# Side-chain replacements in a nanobody against a Streptomyces anti-sigma factor antagonist

The target was an anti-sigma factor antagonist from an unclassified Streptomyces.

Target sequence: MLRVTGELDHYTGPVLRQATEAALLDRGAGTVADLSGVQYCDSTGITVIINAHHRAEAIGTAFVIADSSPTMAELFKVLGLDQFLTCYPTVREAVAALTA

Starting nanobody, numbered sequentially along the chain: QVQLVETGGGLVQPGGSLRLSCAASGFTFSESLLGWARQVPGKGLEWVSYILSNGVALYQDSVKGRFTISRDNAKSTVYLQMNSLKPEDTAVYYCATLTGYRGGYGSGLSWGQGTQVTVSS

Predicted structure:
Amino acid sequence: MLRVTGELDHYTGPVLRQATEAALLDRGAGTVADLSGVQYCDSTGITVIINAHHRAEAIGTAFVIADSSPTMAELFKVLGLDQFLTCYPTVREAVAALTA
Amino acid sequence: QVQLVETGGGLVQPGGSLRLSCAASGFTFSESLLGWARQVPGKGLEWVSYILSNGVALYQDSVKGRFTISRDNAKSTVYLQMNSLKPEDTAVYYCATLTGYRGGYGSGLSWGQGTQVTVSS
């Protein structure tokens, strides 16, 4: 599970990208990204999230979003990303979905 | 200062094609998400398509298979190829980019002036 706080931008994106790749390669039941602590996101942040989604599809594992901050929820809706990403209201619900 | 200038709109018959262009300046184009939204008469603004800095493209379901977004980083231009146009595609099309988002609708998005697309027999 990946817990993300603060800013998703070109300074923090490489760290998140590396952590996401490591989590996806571990495979297990899948990867949950907890975005509840995110307060700022730019184009780099969105690219990392979308690439994680596509990478998960390519290797046959799950990548889901949980507990989006108000900032991220607004951004996802504006960009239409809630139509492509699998999102759950809470981490508990996301984990339950992956382990059922 | 971010500037986005849309061109390529016009009147076209159903089944026809148009190619929209958006010339961009005032930001690092190659690192940015760019996309298109449209204002349908009597309705709110709706997302159409966008392309990430790495070339990954996303589309609203109603335009998948008909519209293709692309970018030319050397010319700082994003394109929307619209094929098999339908009357419901009639709208003002706006180019947009994300510069950073902290909440509040539109606070990190920059928009062009729009170009009219009219699909009518």
């Amino acid at each position: 599970m990946l817990r993300v706080t603060g800013e998703l931008d070109h300074y923090t994106g490489p760290v998140l990208r590396q952590a996401t790749e490591a989590a996806l390669l571990d495979r297990g039941a899948g990867t949950v990204a907890d975005l509840s602590g995110v307060q700022y996101c730019d184009s780099t942040g969105i690219t990392v999230i979308i690439n994680a989604h596509h990478r998960a599809e390519a290797i046959g594992t799950a990548f889901v979003i949980a507990d989006s901050s108000p900032t991220m929820a607004e951004l996802f809706k504006v960009l239409g990303l809630d139509q492509f990403l699998t999102c759950y209201p809470t981490v508990r619900e996301a984990v339950a979905a992956l382990t059922a | 200062q971010v500037q986005l200038v849309e061109t390529g709109g016009g009147l076209v018959q159903p089944g026809g094609s148009l190619r929209l262009s958006c010339a961009a300046s005032g930001f690092t184009f190659s690192e940015s998400l760019l996309g298109w939204a449209r204002q349908v008469p009597g309705k709110g603004l709706e997302w159409v398509s966008y392309i990430l800095s790495n070339g990954v493209a996303l589309y609203q379901d109603s335009v998948k298979g008909r519209f293709t977004i692309s970018r030319d980083n050397a010319k700082s231009t994003v394109y929307l190829q619209m094929n098999s146009l339908k009357p419901e595609d009639t709208a003002v099309y706006y180019c947009a980019t994300l510069t950073g988002y902290r909440g509040g609708y539109g606070s990190g998005l920059s928009w062009g002036q729009g170009t009219q697309v009219t699909v009518s027999s």

All structures and binding outcomes described here were computed, and none was measured.

Step 1. L98->D with G104->S, both in CDR3, was predicted to reduce affinity sharply relative to the starting design, the first parent. L98 had rested against target D42 and L75 and hydrogen-bonded through its backbone to S43, whereas G104 only grazed target E74. The variant had no reliable pose. Placing a carboxylate beside target D42 was a plausible cause.

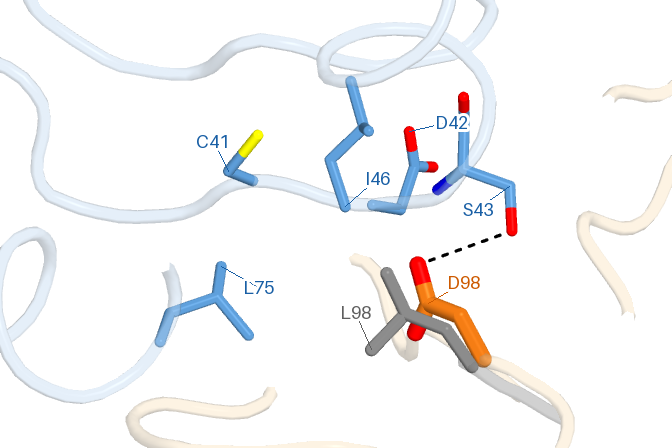
L98->D, with the old side chain gray, the new one orange, and target residues including D42, S43 and L75 blue. The close-ups each come from a single predicted structure, whose polar contacts are dashed; the discussion ignores those that don't recur across predictions.

Step 2. For Y50->W with L52->A in CDR2, the predicted verdict was an improved binder. W50 kept the hydrogen bond to the target L79 backbone and also reached F84, while A52 retained target T47 but lost I50. Framework W47 exchanged contact with target G80 for a bond to the V78 backbone, and binder L109 met target L79. The larger ring probably covered this hydrophobic patch better. The variant became the parent.

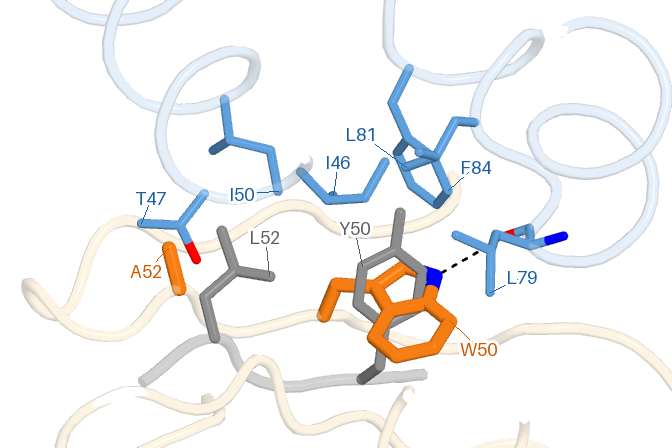
Y50->W and L52->A with target T47, I50, L79 and F84.

Step 3. Following L33->F in CDR1 and Y101->K and S107->A in CDR3, modelled binding was reduced. F33 added target I50, and position 107 stayed marginal. K101, however, settled on target Y40, giving up the tyrosine's backbone pairing with C41 and its contacts with T71, E74 and L75. Binder R102 also lost its salt bridge to target E7, suggesting that a disturbed CDR3 outweighed any gain.

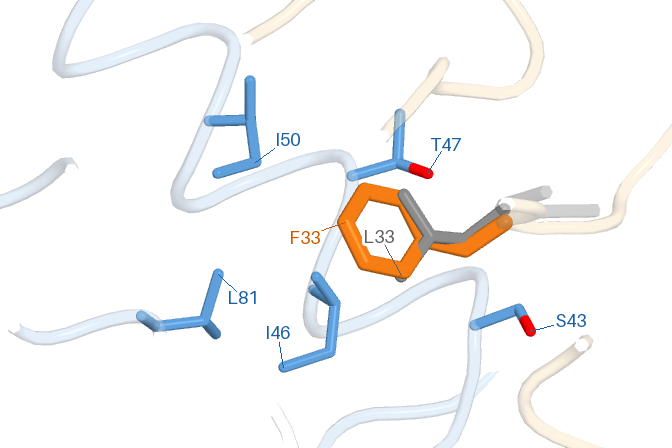
L33->F with target S43, I46 and I50.

Step 4. E31->Q with S32->A in CDR1 was predicted to preserve the parent's affinity. Both positions only skimmed the target around S43, before and after, so the lost charge and hydroxyl apparently mattered little. The parent was retained.

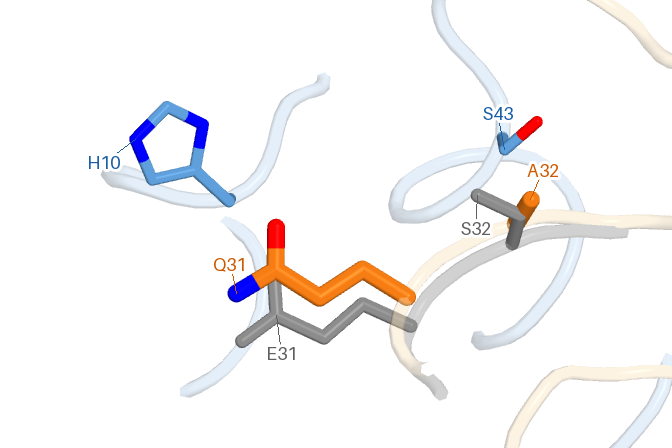
E31->Q and S32->A with target H10 and S43.

Step 5. The variant with E31->S, L33->I and Y105->P was computed to be an improved binder. I33 kept the backbone bond to target S43 and the packing against S43 and I46, and its branched side chain added T47. S31 remained peripheral, and CDR3 position 105 had no consistent contact either way. Binder W47 regained target G80, but L98 lost target L75 and Y101 its bond to target E74, so the contacts did not clearly explain the gain. All three replacements were carried forward.

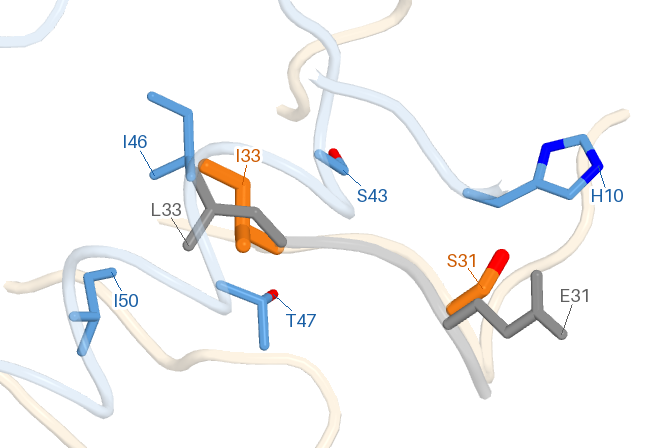
L33->I and E31->S with target H10, S43, I46 and T47.

Step 6. After Y59->W in CDR2 and L98->G, predicted binding was greatly reduced. No dependable complex emerged. Y59 had merely brushed target F84, whereas L98 had lain against target D42 and bonded to S43. Glycine, which removes the side chain and loosens the backbone, was the likelier cause.

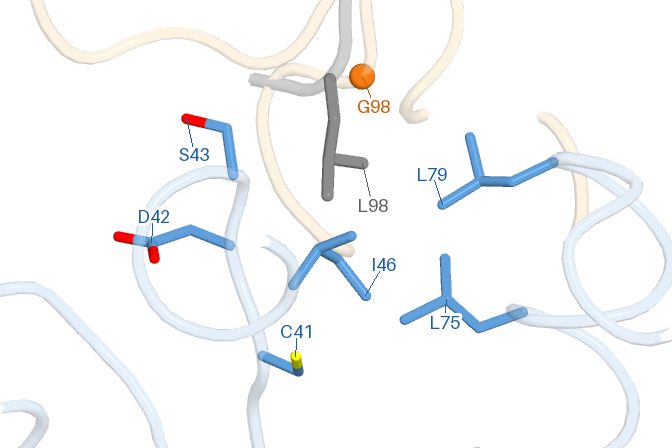
L98->G with target D42, S43, L75 and L79.

Step 7. L58->Q in CDR2 with L109->R in CDR3 was predicted to lower affinity severely. L58 had covered target I50 and F84, and L109 target V78 and L79. The variant could not be placed with confidence, probably because polar and charged groups suited these nonpolar surfaces poorly.

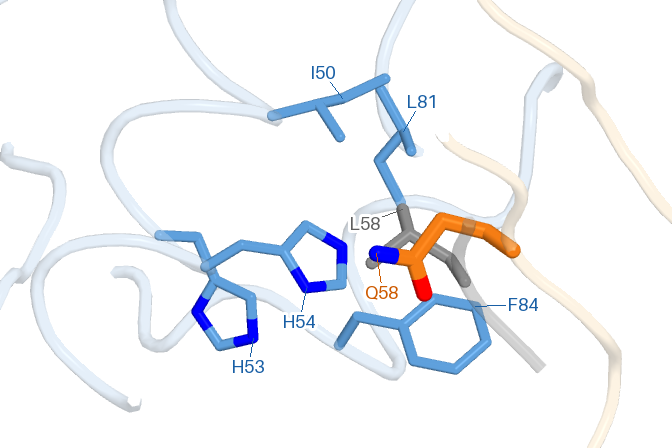
L58->Q with target I50, L81 and F84.

Step 8. For Y59->W with S107->L, the modelled verdict was an impaired binder. Position 59 stayed at the margin, while leucine turned a glancing contact into packing against target E74 and L75. Binder W47 and L98 also gained contacts, but W47 lost its bond to target V78, W50 left target F84, and A52 left target I50. The added bulk may have shifted the nanobody away from more useful interactions.

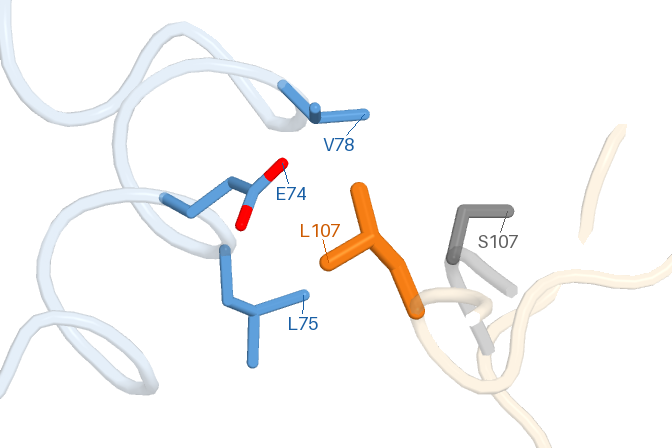
S107->L with target E74, L75 and V78.

Step 9. Following L58->R and the CDR3 replacement T99->N, computed binding fell steeply. No trustworthy pose remained. T99 had made only slight contact with target Y40 and D42, so the more probable cause was a charge where leucine had covered target I50 and F84.

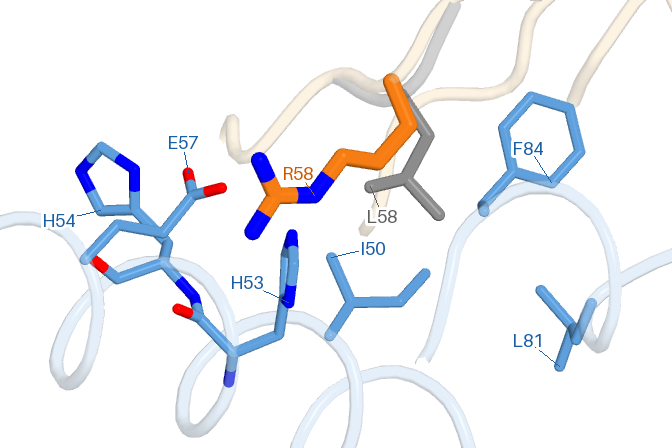
L58->R, overlaid on the parent's pose, with target I50, H54 and F84.

Step 10. S32->N with L98->A was expected to weaken affinity relative to the parent. N32 made fuller contact with target S43. A98 kept its backbone bond to that serine and touched target L79, but no longer reached D42. A methyl group was probably too small to fill the leucine's place.

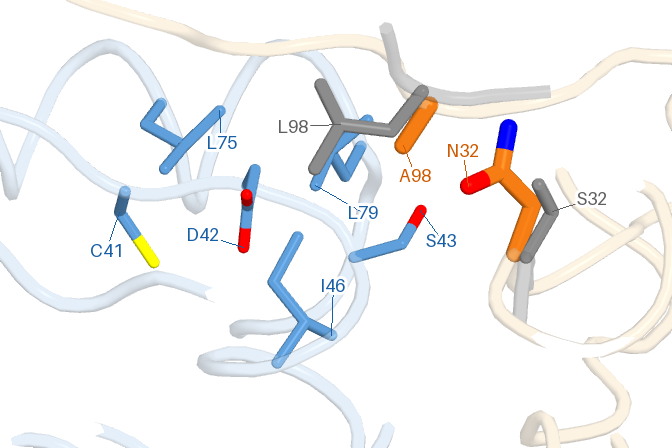
L98->A and S32->N with target D42, S43 and L79.

Step 11. The variant with S32->H and the CDR2 replacement A57->P was predicted to be a better binder. Histidine lay against target S43, which serine had only grazed. Position 57 had no stable target contact before or after, although proline may have stiffened the loop. Their contributions could not be separated, and both entered the parent.

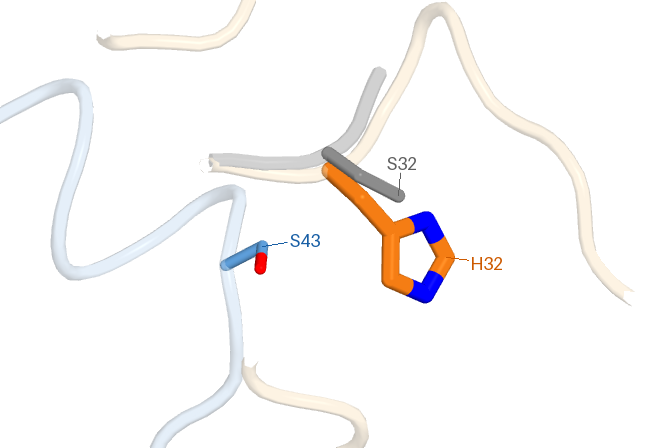
S32->H with target S43.

Step 12. After S53->A in CDR2 and L98->H, modelled binding was essentially unaltered. A53 traded a side-chain hydrogen bond to target T47 for packing, keeping its backbone bond. H98 retained target D42 and S43 and added I46, L75 and L79. The extra contacts brought no net benefit, and neither replacement was kept.

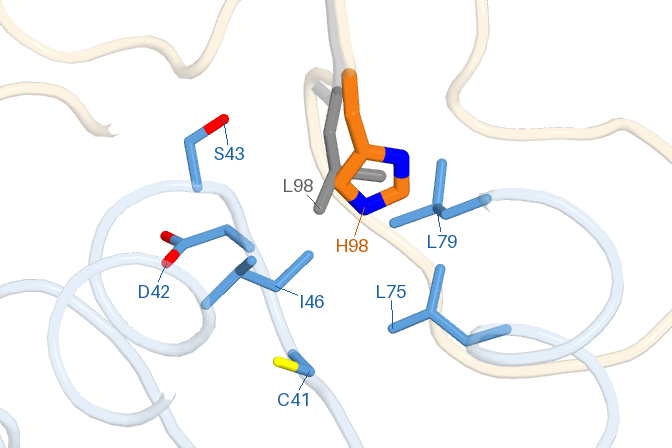
L98->H with target D42, I46, L75 and L79.

Step 13. V56->G in CDR2 with L98->H was predicted to leave affinity about the same. H98 made the same wider contacts. Glycine gave up most of valine's packing against target I50 and H54, while the binder's P57 backbone gained a bond to target H54. Histidine thus appeared tolerated at position 98, but the parent was unchanged.

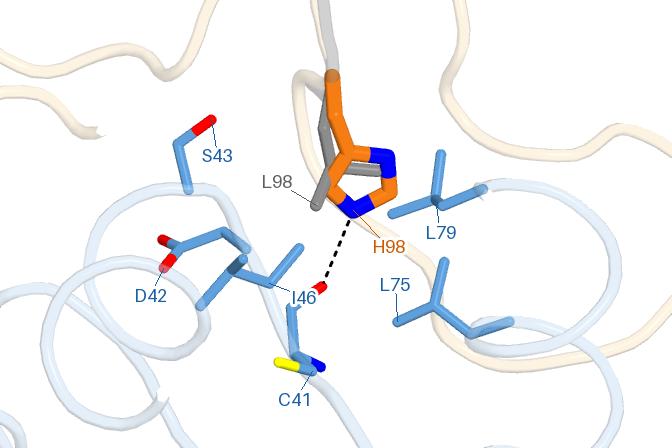
L98->H with target C41, D42, S43 and I46.

Step 14. For I33->F with W50->Y, the computed verdict was a severely impaired binder. F33 reached target L79 but lost the backbone bond to S43. Y50 kept the tryptophan's partners and added target L81. Binder A52 and V56, however, both left target I50, and S53 lost its backbone bond to target T47, suggesting that the pair unseated CDR2 from this helix.

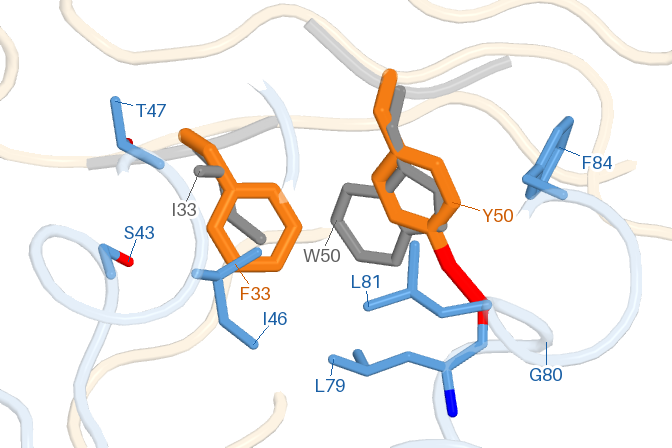
W50->Y and I33->F with target S43, I46, L79 and F84.

Step 15. Following L58->W, Y101->K and G103->E, predicted binding was reduced. W58 added target L81 and a bond to the L79 backbone, but binder W47 lost its hold on target V78, L79 and F84. E103, in CDR3, had no lasting contact. K101 again forfeited the backbone pairing with target C41 and the packing on T71, E74 and L75, a likely contributor here as in step 3.

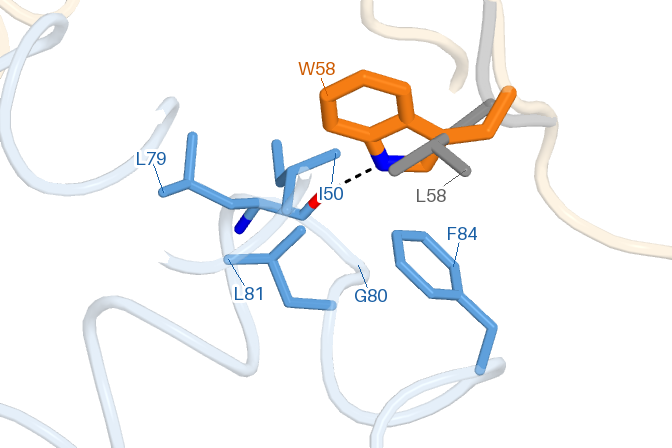
L58->W, with the parent overlaid on the new pose, beside target I50, L79, L81 and F84.

Step 16. R102->H with L109->G, both in CDR3, was predicted to reduce affinity. H102 stayed against target Y40 but lacked the salt bridge to E7, and glycine abandoned the leucine's hydrophobic contacts with target V78 and L79. Either loss could have been responsible.

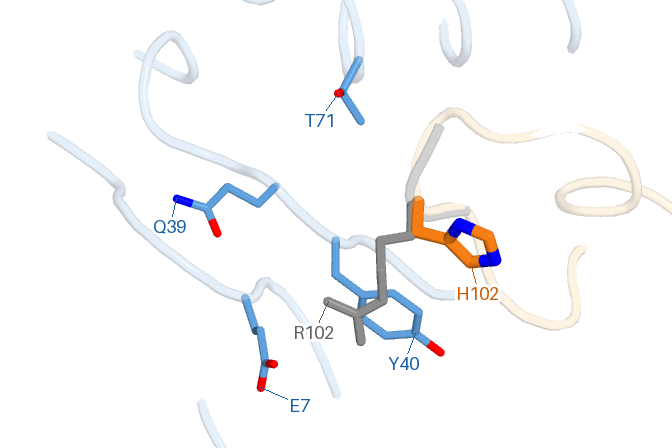
R102->H with target E7 and Y40.

Step 17. For Y101->H with R102->N, the modelled verdict was an improved binder. H101 moved to target Y40 and D42, while N102 took over the backbone pairing with target C41. The asparagine also hydrogen-bonded to target T71 and the C41 backbone, nestling among Y40, M72 and L75. This close fit of a small amide apparently outweighed the lost salt bridge, and binder L98 gained target L79. Both replacements were carried forward.

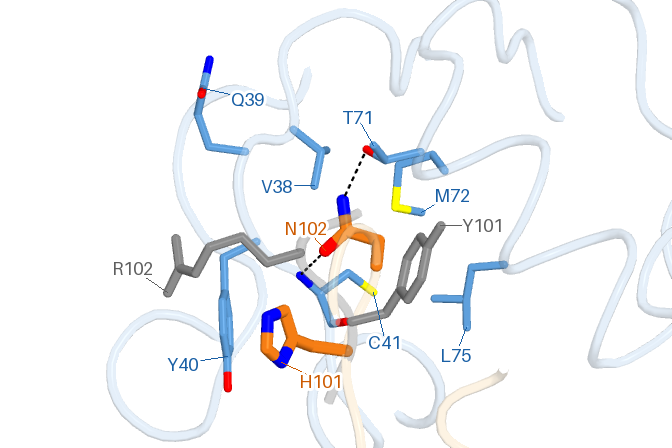
R102->N and Y101->H with target Y40, C41, T71, M72 and L75.

Step 18. After W50->Y and L58->V, computed binding was greatly reduced. Y50 kept its bond to target L79 but exchanged F84 for L81, while V58 still touched target I50 and F84. As in step 14, binder A52 and V56 lost target I50. This recurrence implicated the shared tyrosine, although it was never tested alone.

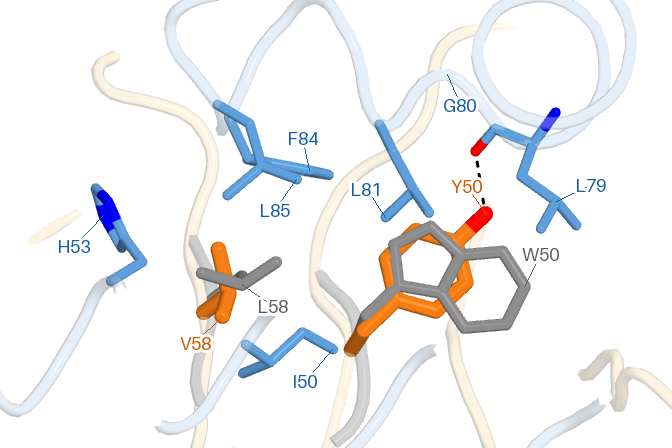
W50->Y and L58->V with target I50, L79, L81 and F84.

The best design came from step 17 and was predicted to bind far better than the start, with a confidently modelled interface. It carried E31->S, S32->H, L33->I, Y50->W, L52->A, A57->P, Y101->H, R102->N and Y105->P.

Final sequence: QVQLVETGGGLVQPGGSLRLSCAASGFTFSSHILGWARQVPGKGLEWVSWIASNGVPLYQDSVKGRFTISRDNAKSTVYLQMNSLKPEDTAVYYCATLTGHNGGPGSGLSWGQGTQVTVSS

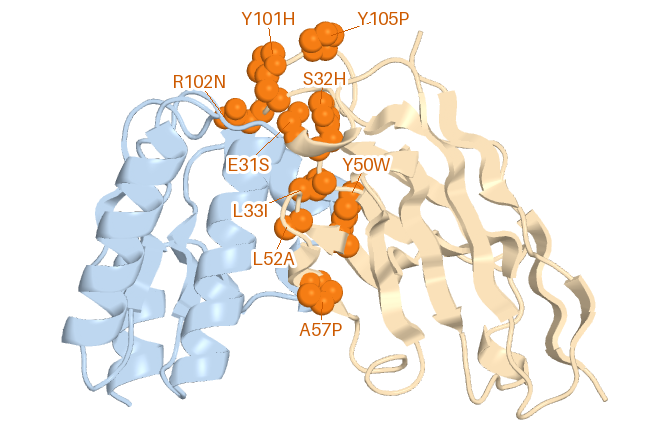
The final complex, with the target pale blue, the binder pale orange and side chains that differ from the start as orange spheres.

Overall, the predictions favored hydrophobic cover for target V78, L79, F84 and I50, supplied by binder W47, W50, L58 and L109. Along the target helix bearing S43 and T47, they favored an aliphatic residue at binder position 33 and, alongside W50, a small one at 52. Binder position 98 needed a sizeable side chain, leucine or histidine, and its backbone joined that of I33 in bonding to target S43. CDR3 fared best when paired with the target C41 backbone through N102, with H101 beside it.

The predictions disfavored variants with small or acidic residues at binder position 98, glutamine or arginine at 58, arginine or glycine at 109, lysine at 101, phenylalanine at 33, or a return to tyrosine at 50. Each preference was inferred from combined replacements, and added contacts often failed to help when established ones were displaced.